# A nanobody against RecX, one mutant at a time

A phenylalanine juts from a helix of our target, the regulatory protein RecX from Planctomycetota. Its ring has a tyrosine for a neighbour and several glutamates close by, so a binder meets oily and charged surface side by side.

Target sequence: MSQNRSAHQDRIIKNYYKNRDAIGVQKAMESVTELYFAEGKKRETLWKRLCSHLEKAGFSEAQIKHLREQDDPALVAEALNKFA

Starting nanobody: EVQLVESGGGLVQAGGSLRLFCAASGFTLSNNMVAWLRQAPGKRREWVAYITASGAIEYADSVRDRFTISRDNAKNTVSLQMNSLKPEDTAIYFCAAAWVWWSERRGRLELIVHWGQGTQVTVSS

In silico complex, binder last:
């Protein structure tokens, strides 16, 4: 059984680094896990932080607004694949 | 196989303490998001505390100052120290681990969440 952050996952993150703000993508991935559990005011605060990370990762304002309205961390994880 | 197993639950008098443990097999908990949640009879599962991959710690307001989450890398566990317990803390307590990982089957990144089976905590008045 591989670790939960496998060598394959590290390679994907490095591929993002070639052409994008890898820091923003990495921070977005971390925020998605926090967001999954958070509720109420904490969730709102995490969304603000996640939106900032998505902007740094290269998402447009329209894309970010759409993801925020859907309020589903799994959809954010899927959206990050467009930078793979 | 990836598994999370909670332990340490039981019956305790109000004002007492319990320590819950969440043990992982098949993966390491170090550098992972780990959360504790609880579900009282007839209520929705609610967030209690979490520790992020980077080590940031957060608590729900209802348990702040009474509960302490910690990670023990040597034992591959996360624990929840629960002090000054109240009858309202009675619930099944679950641990969960979450991460974003590459799914070879789907060829994409996915949010993965694994849940434990839960451990009962009962606080009598």
């Amino acid at each position: 059984m591989s670790q939960n952050r496998s060598a394959h996952q590290d390679r994907i993150i490095k591929n993002y680094y070639k052409n994008r703000d890898a820091i923003g993508v990495q921070k977005a991935m971390e925020s998605v896990t926090e967001l999954y559990f958070a509720e109420g005011k904490k969730r709102e605060t995490l969304w603000k932080r996640l939106c900032s990370h998505l902007e740094k990762a290269g998402f447009s304002e329209a894309q970010i607004k759409h993801l925020r309205e859907q309020d589903d961390p799994a959809l954010v994880a899927e959206a990050l694949n467009k930078f793979a | 196989e990836v598994q999370l197993v909670e332990s340490g639950g039981g019956l305790v008098q109000a004002g007492g303490s319990l320590r819950l443990f969440c043990a992982a097999s098949g993966f390491t908990l170090s550098n992972n998001m780990v959360a504790w949640l609880r579900q009282a009879p007839g209520k929705r599962r609610e967030w209690v505390a979490y520790i992020t991959a980077s080590g940031a710690i957060e608590y729900a307001d209802s348990v702040r100052d009474r509960f302490t989450i910690s990670r023990d890398n040597a034992k591959n566990t996360v624990s929840l120290q629960m002090n000054s317990l109240k009858p309202e803390d009675t619930a099944i307590y679950f641990c969960a681990a979450a991460w974003v990982w590459w799914s070879e089957r789907r060829g994409r990144l996915e949010l993965i969440v694994h849940w434990g089976q839960g451990t009962q905590v009962t606080v009598s008045s």

That phenylalanine is target F37, and the starting nanobody surrounds it with residues from CDR1, CDR3 and the framework. Numbering runs sequentially along each chain and follows no antibody scheme. Nothing here is measured: every structure and every outcome is a computed prediction. Each mutant is compared with the parent, meaning the best design so far, and all changes are in the nanobody.

## 1. M33K

Q: What happens when M33K puts a lysine into CDR1?

A: The change is predicted to diminish binding. In the parent, M33 rests against target T33, E34 and F37, whereas the mutant cannot be placed reliably. Lysine might seem a good partner for E34, but its charge is probably costly to bury beside the F37 ring. We keep the parent.

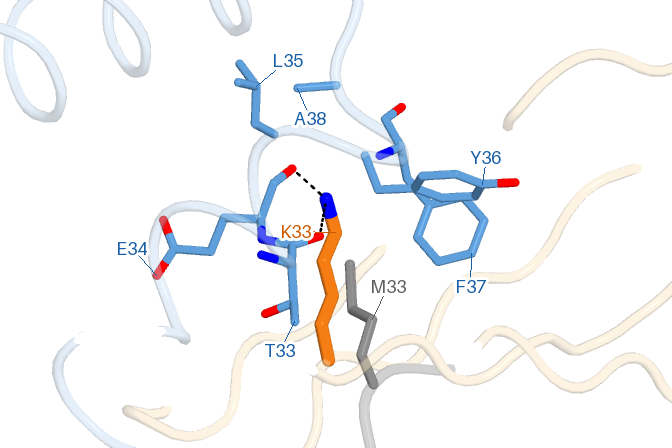
M33K beside target T33, E34 and F37, with the old side chain gray, the new one orange and target residues blue. Throughout, dashed lines are the polar contacts of just the one model drawn; the text goes by what most predictions agree on, which may be fewer bonds.

## 2. V100N

Q: How does V100N, in CDR3, fare?

A: Predicted binding diminishes. The parent's valine touches target M29 and V32, while its backbone hydrogen-bonds to target Q9. With asparagine, no dependable pose emerges. A polar amide is likely a poor match for those hydrophobic neighbours, and valine stays.

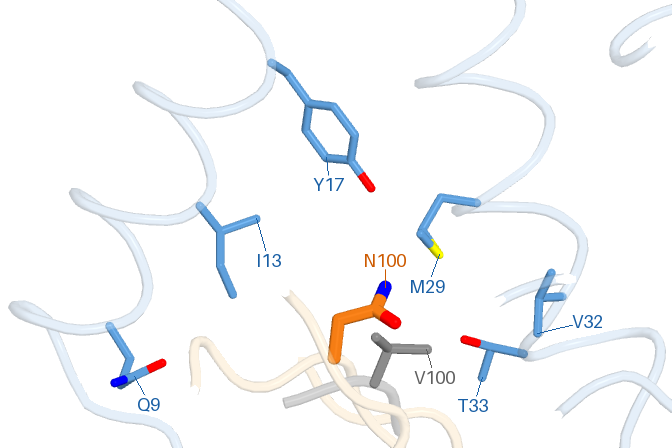
V100N with target Q9, M29 and V32.

## 3. M33W

Q: Back in CDR1, what does M33W do?

A: It is predicted to diminish binding sharply. The model no longer settles on an arrangement for the complex. Methionine can bend to fit against target T33, E34 and F37, and a large, rigid indole plausibly cannot. The parent stands.

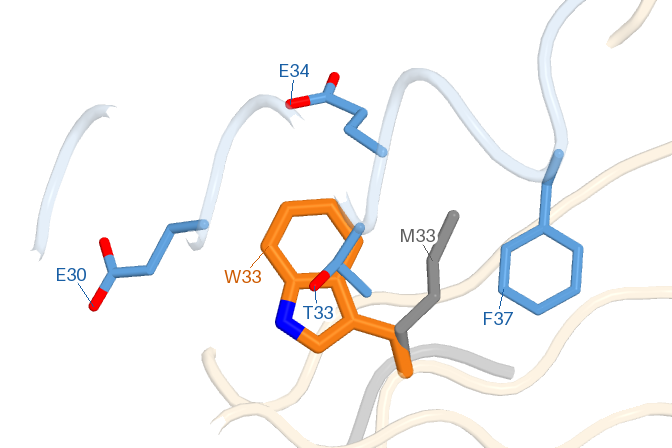
M33W with target E30, T33, E34 and F37.

## 4. Y50K

Q: What should we expect from Y50K in CDR2?

A: Diminished binding is the prediction. The parent's Y50 both leans on target E34 and hydrogen-bonds to it, while the mutant's placement is uncertain. Lysine could in principle pair with that glutamate, but it lacks the ring's flat surface and may be repelled by nearby target K42. Tyrosine remains.

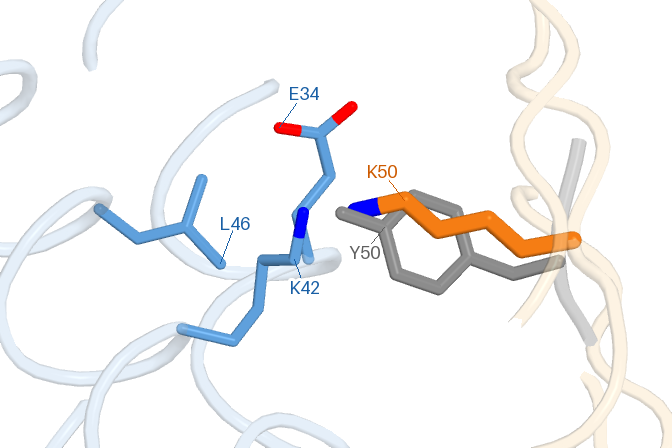
Y50K with target E34, K42 and L46.

## 5. T28E, A98S and V113M

Q: Suppose T28E in CDR1 comes with A98S and V113M in CDR3. What follows?

A: Together they are predicted to diminish binding. In the parent, T28 only grazes target N4, A98 sits against target T33 and F37, and V113 meets target Y36 and F37. The mutant gives no trustworthy pose. Added polarity or length beside the aromatic rings could be responsible, but we cannot separate the changes, and none is kept.

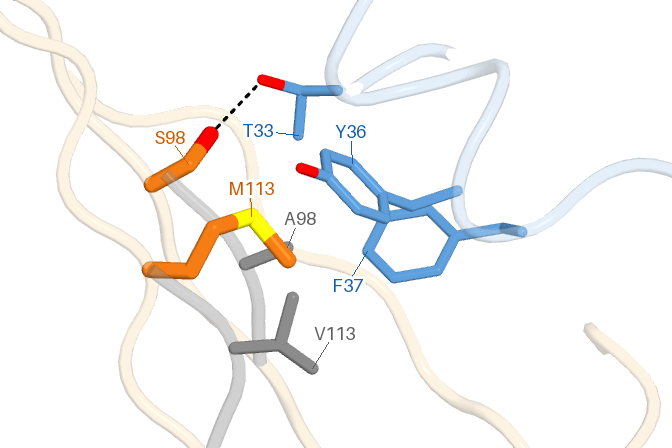
V113M and A98S with target T33, Y36 and F37.

## 6. A35D

Q: How does the complex respond to A35D in CDR1?

A: Aspartate is predicted to diminish binding. The methyl group of the parent's A35 lies against target F37, and after the change the nanobody has no well-defined position. A carboxylate here would presumably shed water without gaining a polar partner. We retain alanine.

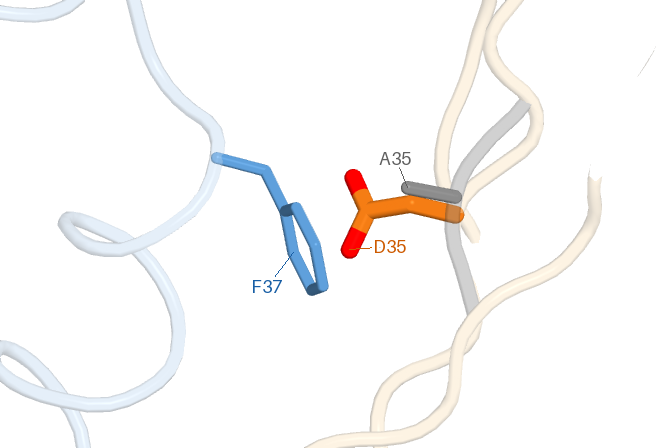
A35D with target F37.

## 7. A98N

Q: And A98N, alone in CDR3?

A: Predicted binding is greatly diminished. The parent's A98 tucks against target T33 and F37, but the mutant's contacts cannot be read with confidence. Asparagine is both larger and more polar, so it may crowd a snug site while leaving its amide unsatisfied. The change is dropped.

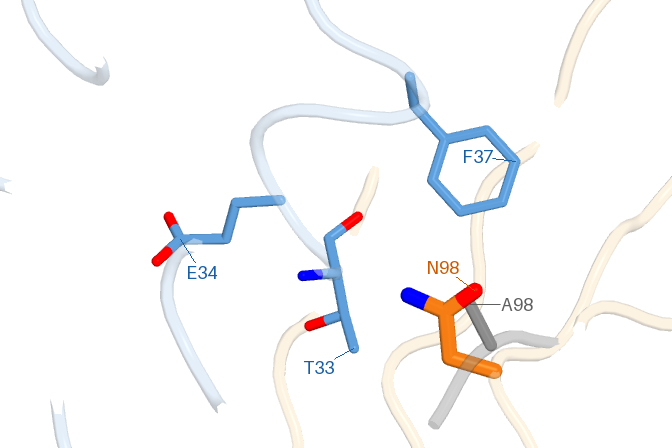
A98N laid onto the parent's pose, with target T33, E34 and F37.

## 8. R108H

Q: Further along CDR3, what is the effect of R108H?

A: The model predicts that it diminishes binding. The parent's R108 forms a salt bridge with target E78, and the mutant has no convincing pose. Histidine is shorter and mostly uncharged, so it probably gives up that pairing while introducing a stiff ring. The parent is unchanged.

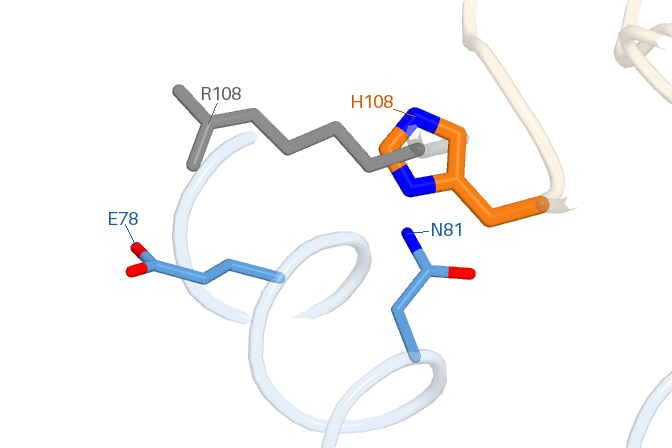
R108H with target E78 and N81.

## 9. R108Y

Q: What about R108Y at the same position?

A: This too is predicted to diminish binding, and it is set aside. Tyrosine cannot reproduce the salt bridge to target E78, and the complex is again poorly defined. Either the lost charge or an awkward ring in place of a flexible chain could explain both mutants.

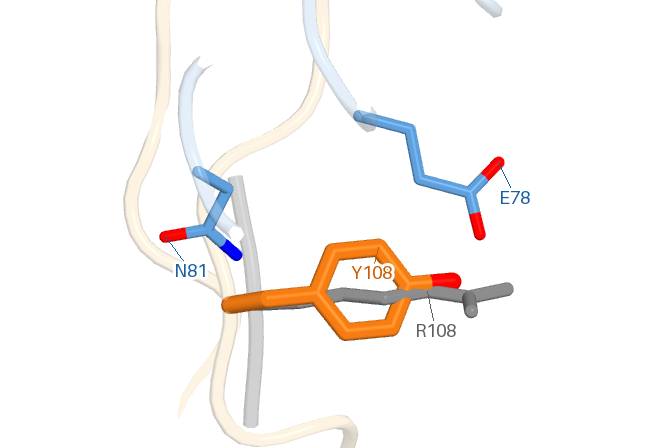
R108Y with target E78 and N81.

## 10. G26H, Y50F and E110D

Q: What comes of combining G26H in CDR1, Y50F in CDR2 and E110D in CDR3?

A: The combination diminishes predicted binding. In the parent, G26 brushes target M1 and S2, E110 brushes target A77, and Y50 hydrogen-bonds to target E34. Losing the tyrosine hydroxyl is a tempting explanation, but replacing glycine can also reshape a loop. Without a reliable pose or separate mutants, we cannot choose. The parent stays.

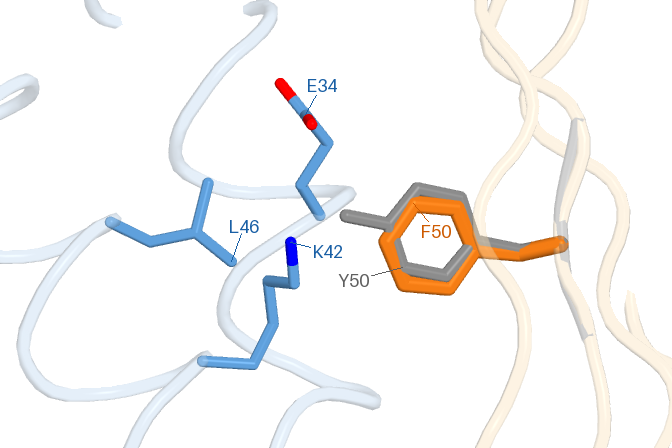
Y50F laid onto the parent's pose, with target E34, K42 and L46.

## 11. M33L

Q: Where does M33L in CDR1 leave us?

A: It is predicted to boost binding. Leucine touches target T33, E34 and F37, just as methionine does. Elsewhere, nanobody W47 gains contact with target E39, and nanobody N32 leaves target N4. Set beside lysine and tryptophan, this suggests a site suited to a medium-sized hydrophobic side chain, with leucine perhaps losing less freedom than methionine when it packs. This mutant becomes the parent.

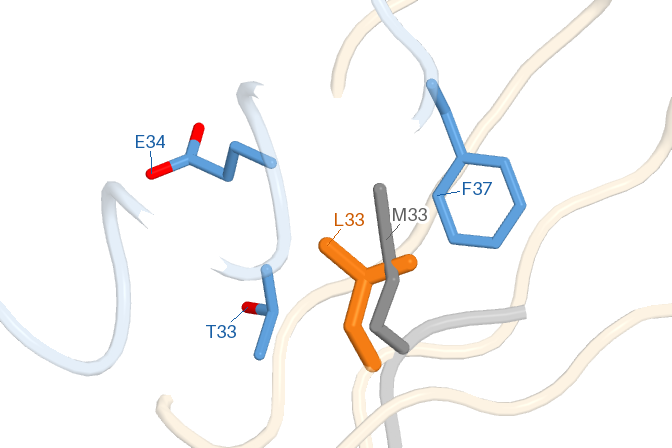
M33L with target T33, E34 and F37.

## 12. A56R

Q: What does A56R do in CDR2?

A: Predicted binding gets a boost. Alanine has no lasting contact with the target, whereas arginine reaches target E30 and E34 and forms salt bridges with them. It also lies against target R49, a like charge, but attraction to the glutamates apparently outweighs that repulsion. Other contacts shift too: nanobody L109 picks up target L80, while W47 loses target A38 and E39. We carry A56R forward.

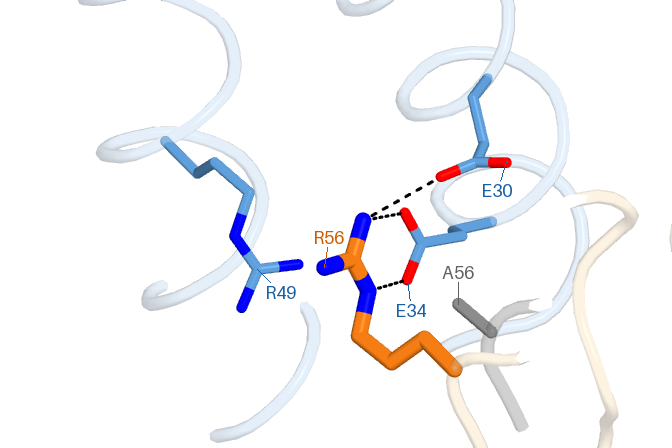
A56R with target E30, E34 and R49.

## 13. A35Q, E104N and L111V

Q: Now take A35Q in CDR1 with E104N and L111V in CDR3. What results?

A: They are predicted to diminish binding severely. The nanobody shifts on the target. Q35 lacks alanine's contact with target F37, and residue 104 trades a hydrogen bond to target S6 for one to N81. Where L111 spans target V32, T33, Y36 and P73, valine reaches only Y36. Nanobody L33, L37 and W47 also lose F37, which suggests that the enclosure around the ring has come apart. No single change can be blamed, and all are discarded.

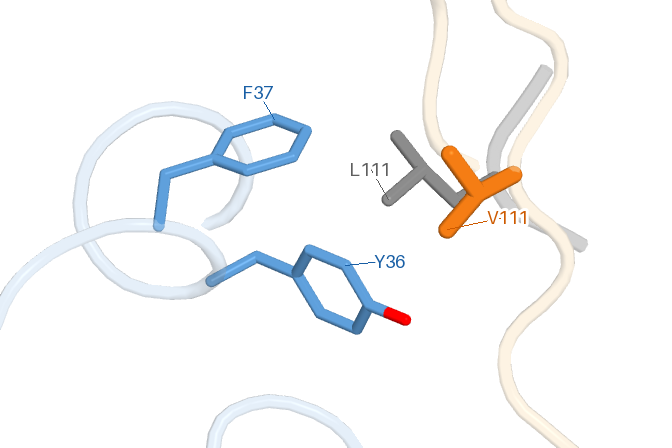
L111V with target Y36 and F37, the parent laid onto the mutant's pose.

## 14. T52L

Q: How does T52L in CDR2 compare with the parent?

A: Predicted binding is essentially unchanged. Either side chain rests on target E30 and E34. Nanobody S54 loses its hydrogen bonding to target E30, and W47 parts from target F37, while L111 gains target A74 and W115 gains target Y36. These gains and losses may simply cancel. Threonine stays.

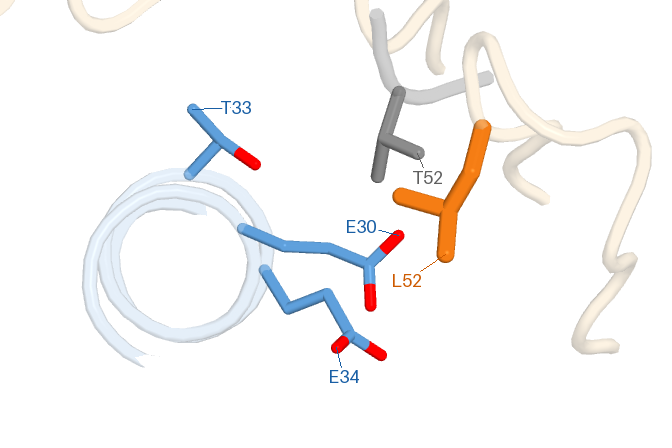
T52L with target E30, T33 and E34.

## 15. A98W, V100Y and W102K

Q: What if CDR3 takes A98W, V100Y and W102K at once?

A: Binding is predicted to diminish steeply. In the parent, A98 contacts target T33 and F37, V100 contacts target M29 and V32, and W102 lies along target H8, Q9 and I12. The mutant finds no credible placement. Bulky rings at 98 and 100 may overfill the interface, and lysine removes an aromatic surface, but their shares are unknown. We keep the parent.

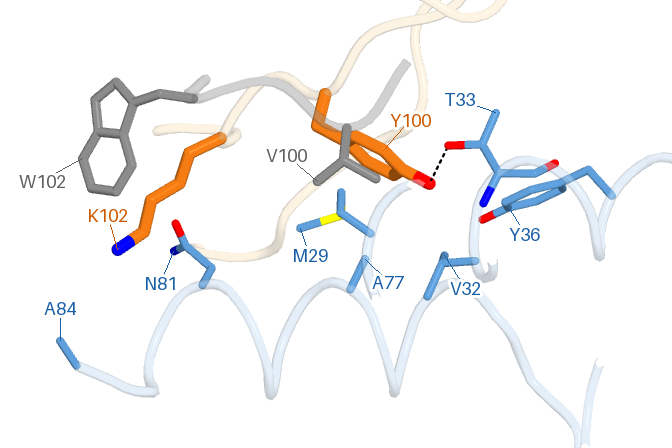
V100Y and W102K with target M29, V32, Y36, A77 and N81.

## 16. N32Y

Q: What is your guess for N32Y in CDR1?

A: The change is predicted to boost binding. Neither asparagine nor tyrosine holds a steady contact with the target here, although nanobody W47 regains target A38 and E39. The local contacts do not explain the result, so the effect may be indirect. Y32 joins the parent.

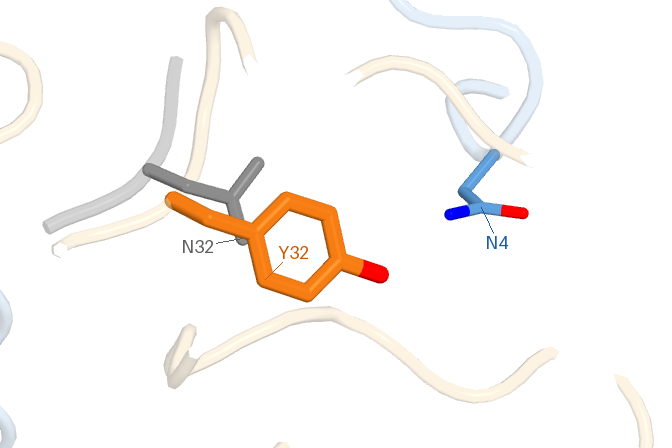
N32Y with target N4.

## 17. W99G, W101Q and R108Q

Q: How do W99G, W101Q and R108Q act together in CDR3?

A: They boost predicted binding, and all are kept. W99 rests on target N4, whereas glycine only skims target T33. W101's faint touch on target Q9 disappears, and R108's salt bridge gives way to glancing contact with target E78 and N81. Elsewhere, nanobody Y50, V100 and L111 gain target K42, A77 and P73, respectively, while W47 loses target F37, A38 and E39. A less bulky loop may settle more comfortably, though no one change earns the credit. In this setting, the E78 salt bridge appears dispensable.

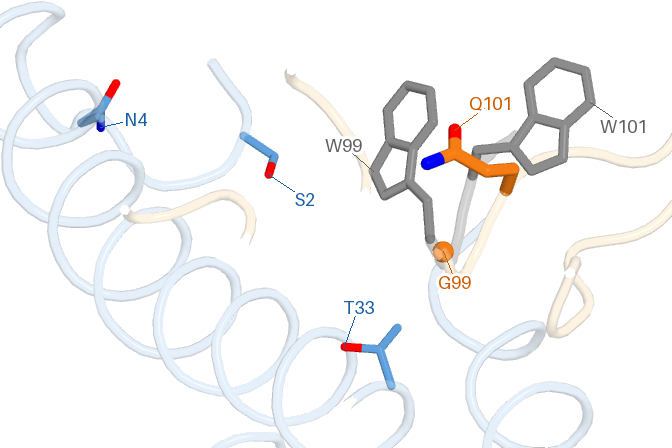
W99G and W101Q with target S2, N4 and T33.

## What the predictions favor

The best design carries N32Y, M33L, A56R, W99G, W101Q and R108Q. Its modelled interface is confident, and its predicted binding is far better than that of the start.

Final nanobody: EVQLVESGGGLVQAGGSLRLFCAASGFTLSNYLVAWLRQAPGKRREWVAYITASGRIEYADSVRDRFTISRDNAKNTVSLQMNSLKPEDTAIYFCAAAGVQWSERRGQLELIVHWGQGTQVTVSS

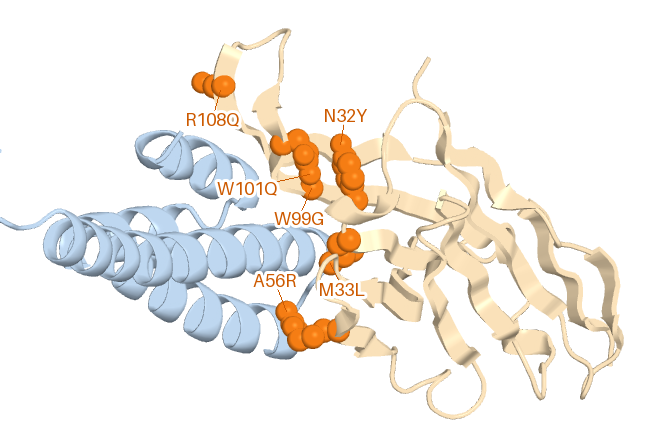
The whole final complex, with the target pale blue, the nanobody pale orange and side chains that differ from the start as orange spheres.

Above all, the predictions favor a close, nonpolar enclosure for target F37, built from nanobody L33, A35, L37, A96, A98 and W115. Leucine is the best residue tried at 33, and alanine suits 35 and 98. Alongside, hydrophobic V100, L111 and V113 cover the target surface around M29, V32 and Y36.

At the charged edge, they favor polar partners for target E30 and E34: arginine at nanobody position 56, with hydrogen bonds from Y50, T52 and S54, although 52 also accepts leucine. Nanobody R44 and E58 add salt bridges to target E39 and K42, respectively.

They disfavor charge or a large ring at 33, a carboxylate at 35, an amide at 98 or 100, lysine at 50, and histidine or tyrosine at 108. For this target, the predicted preference is for compact, oily side chains in the CDR positions facing the phenylalanine, with charges placed at the rim where they can find partners.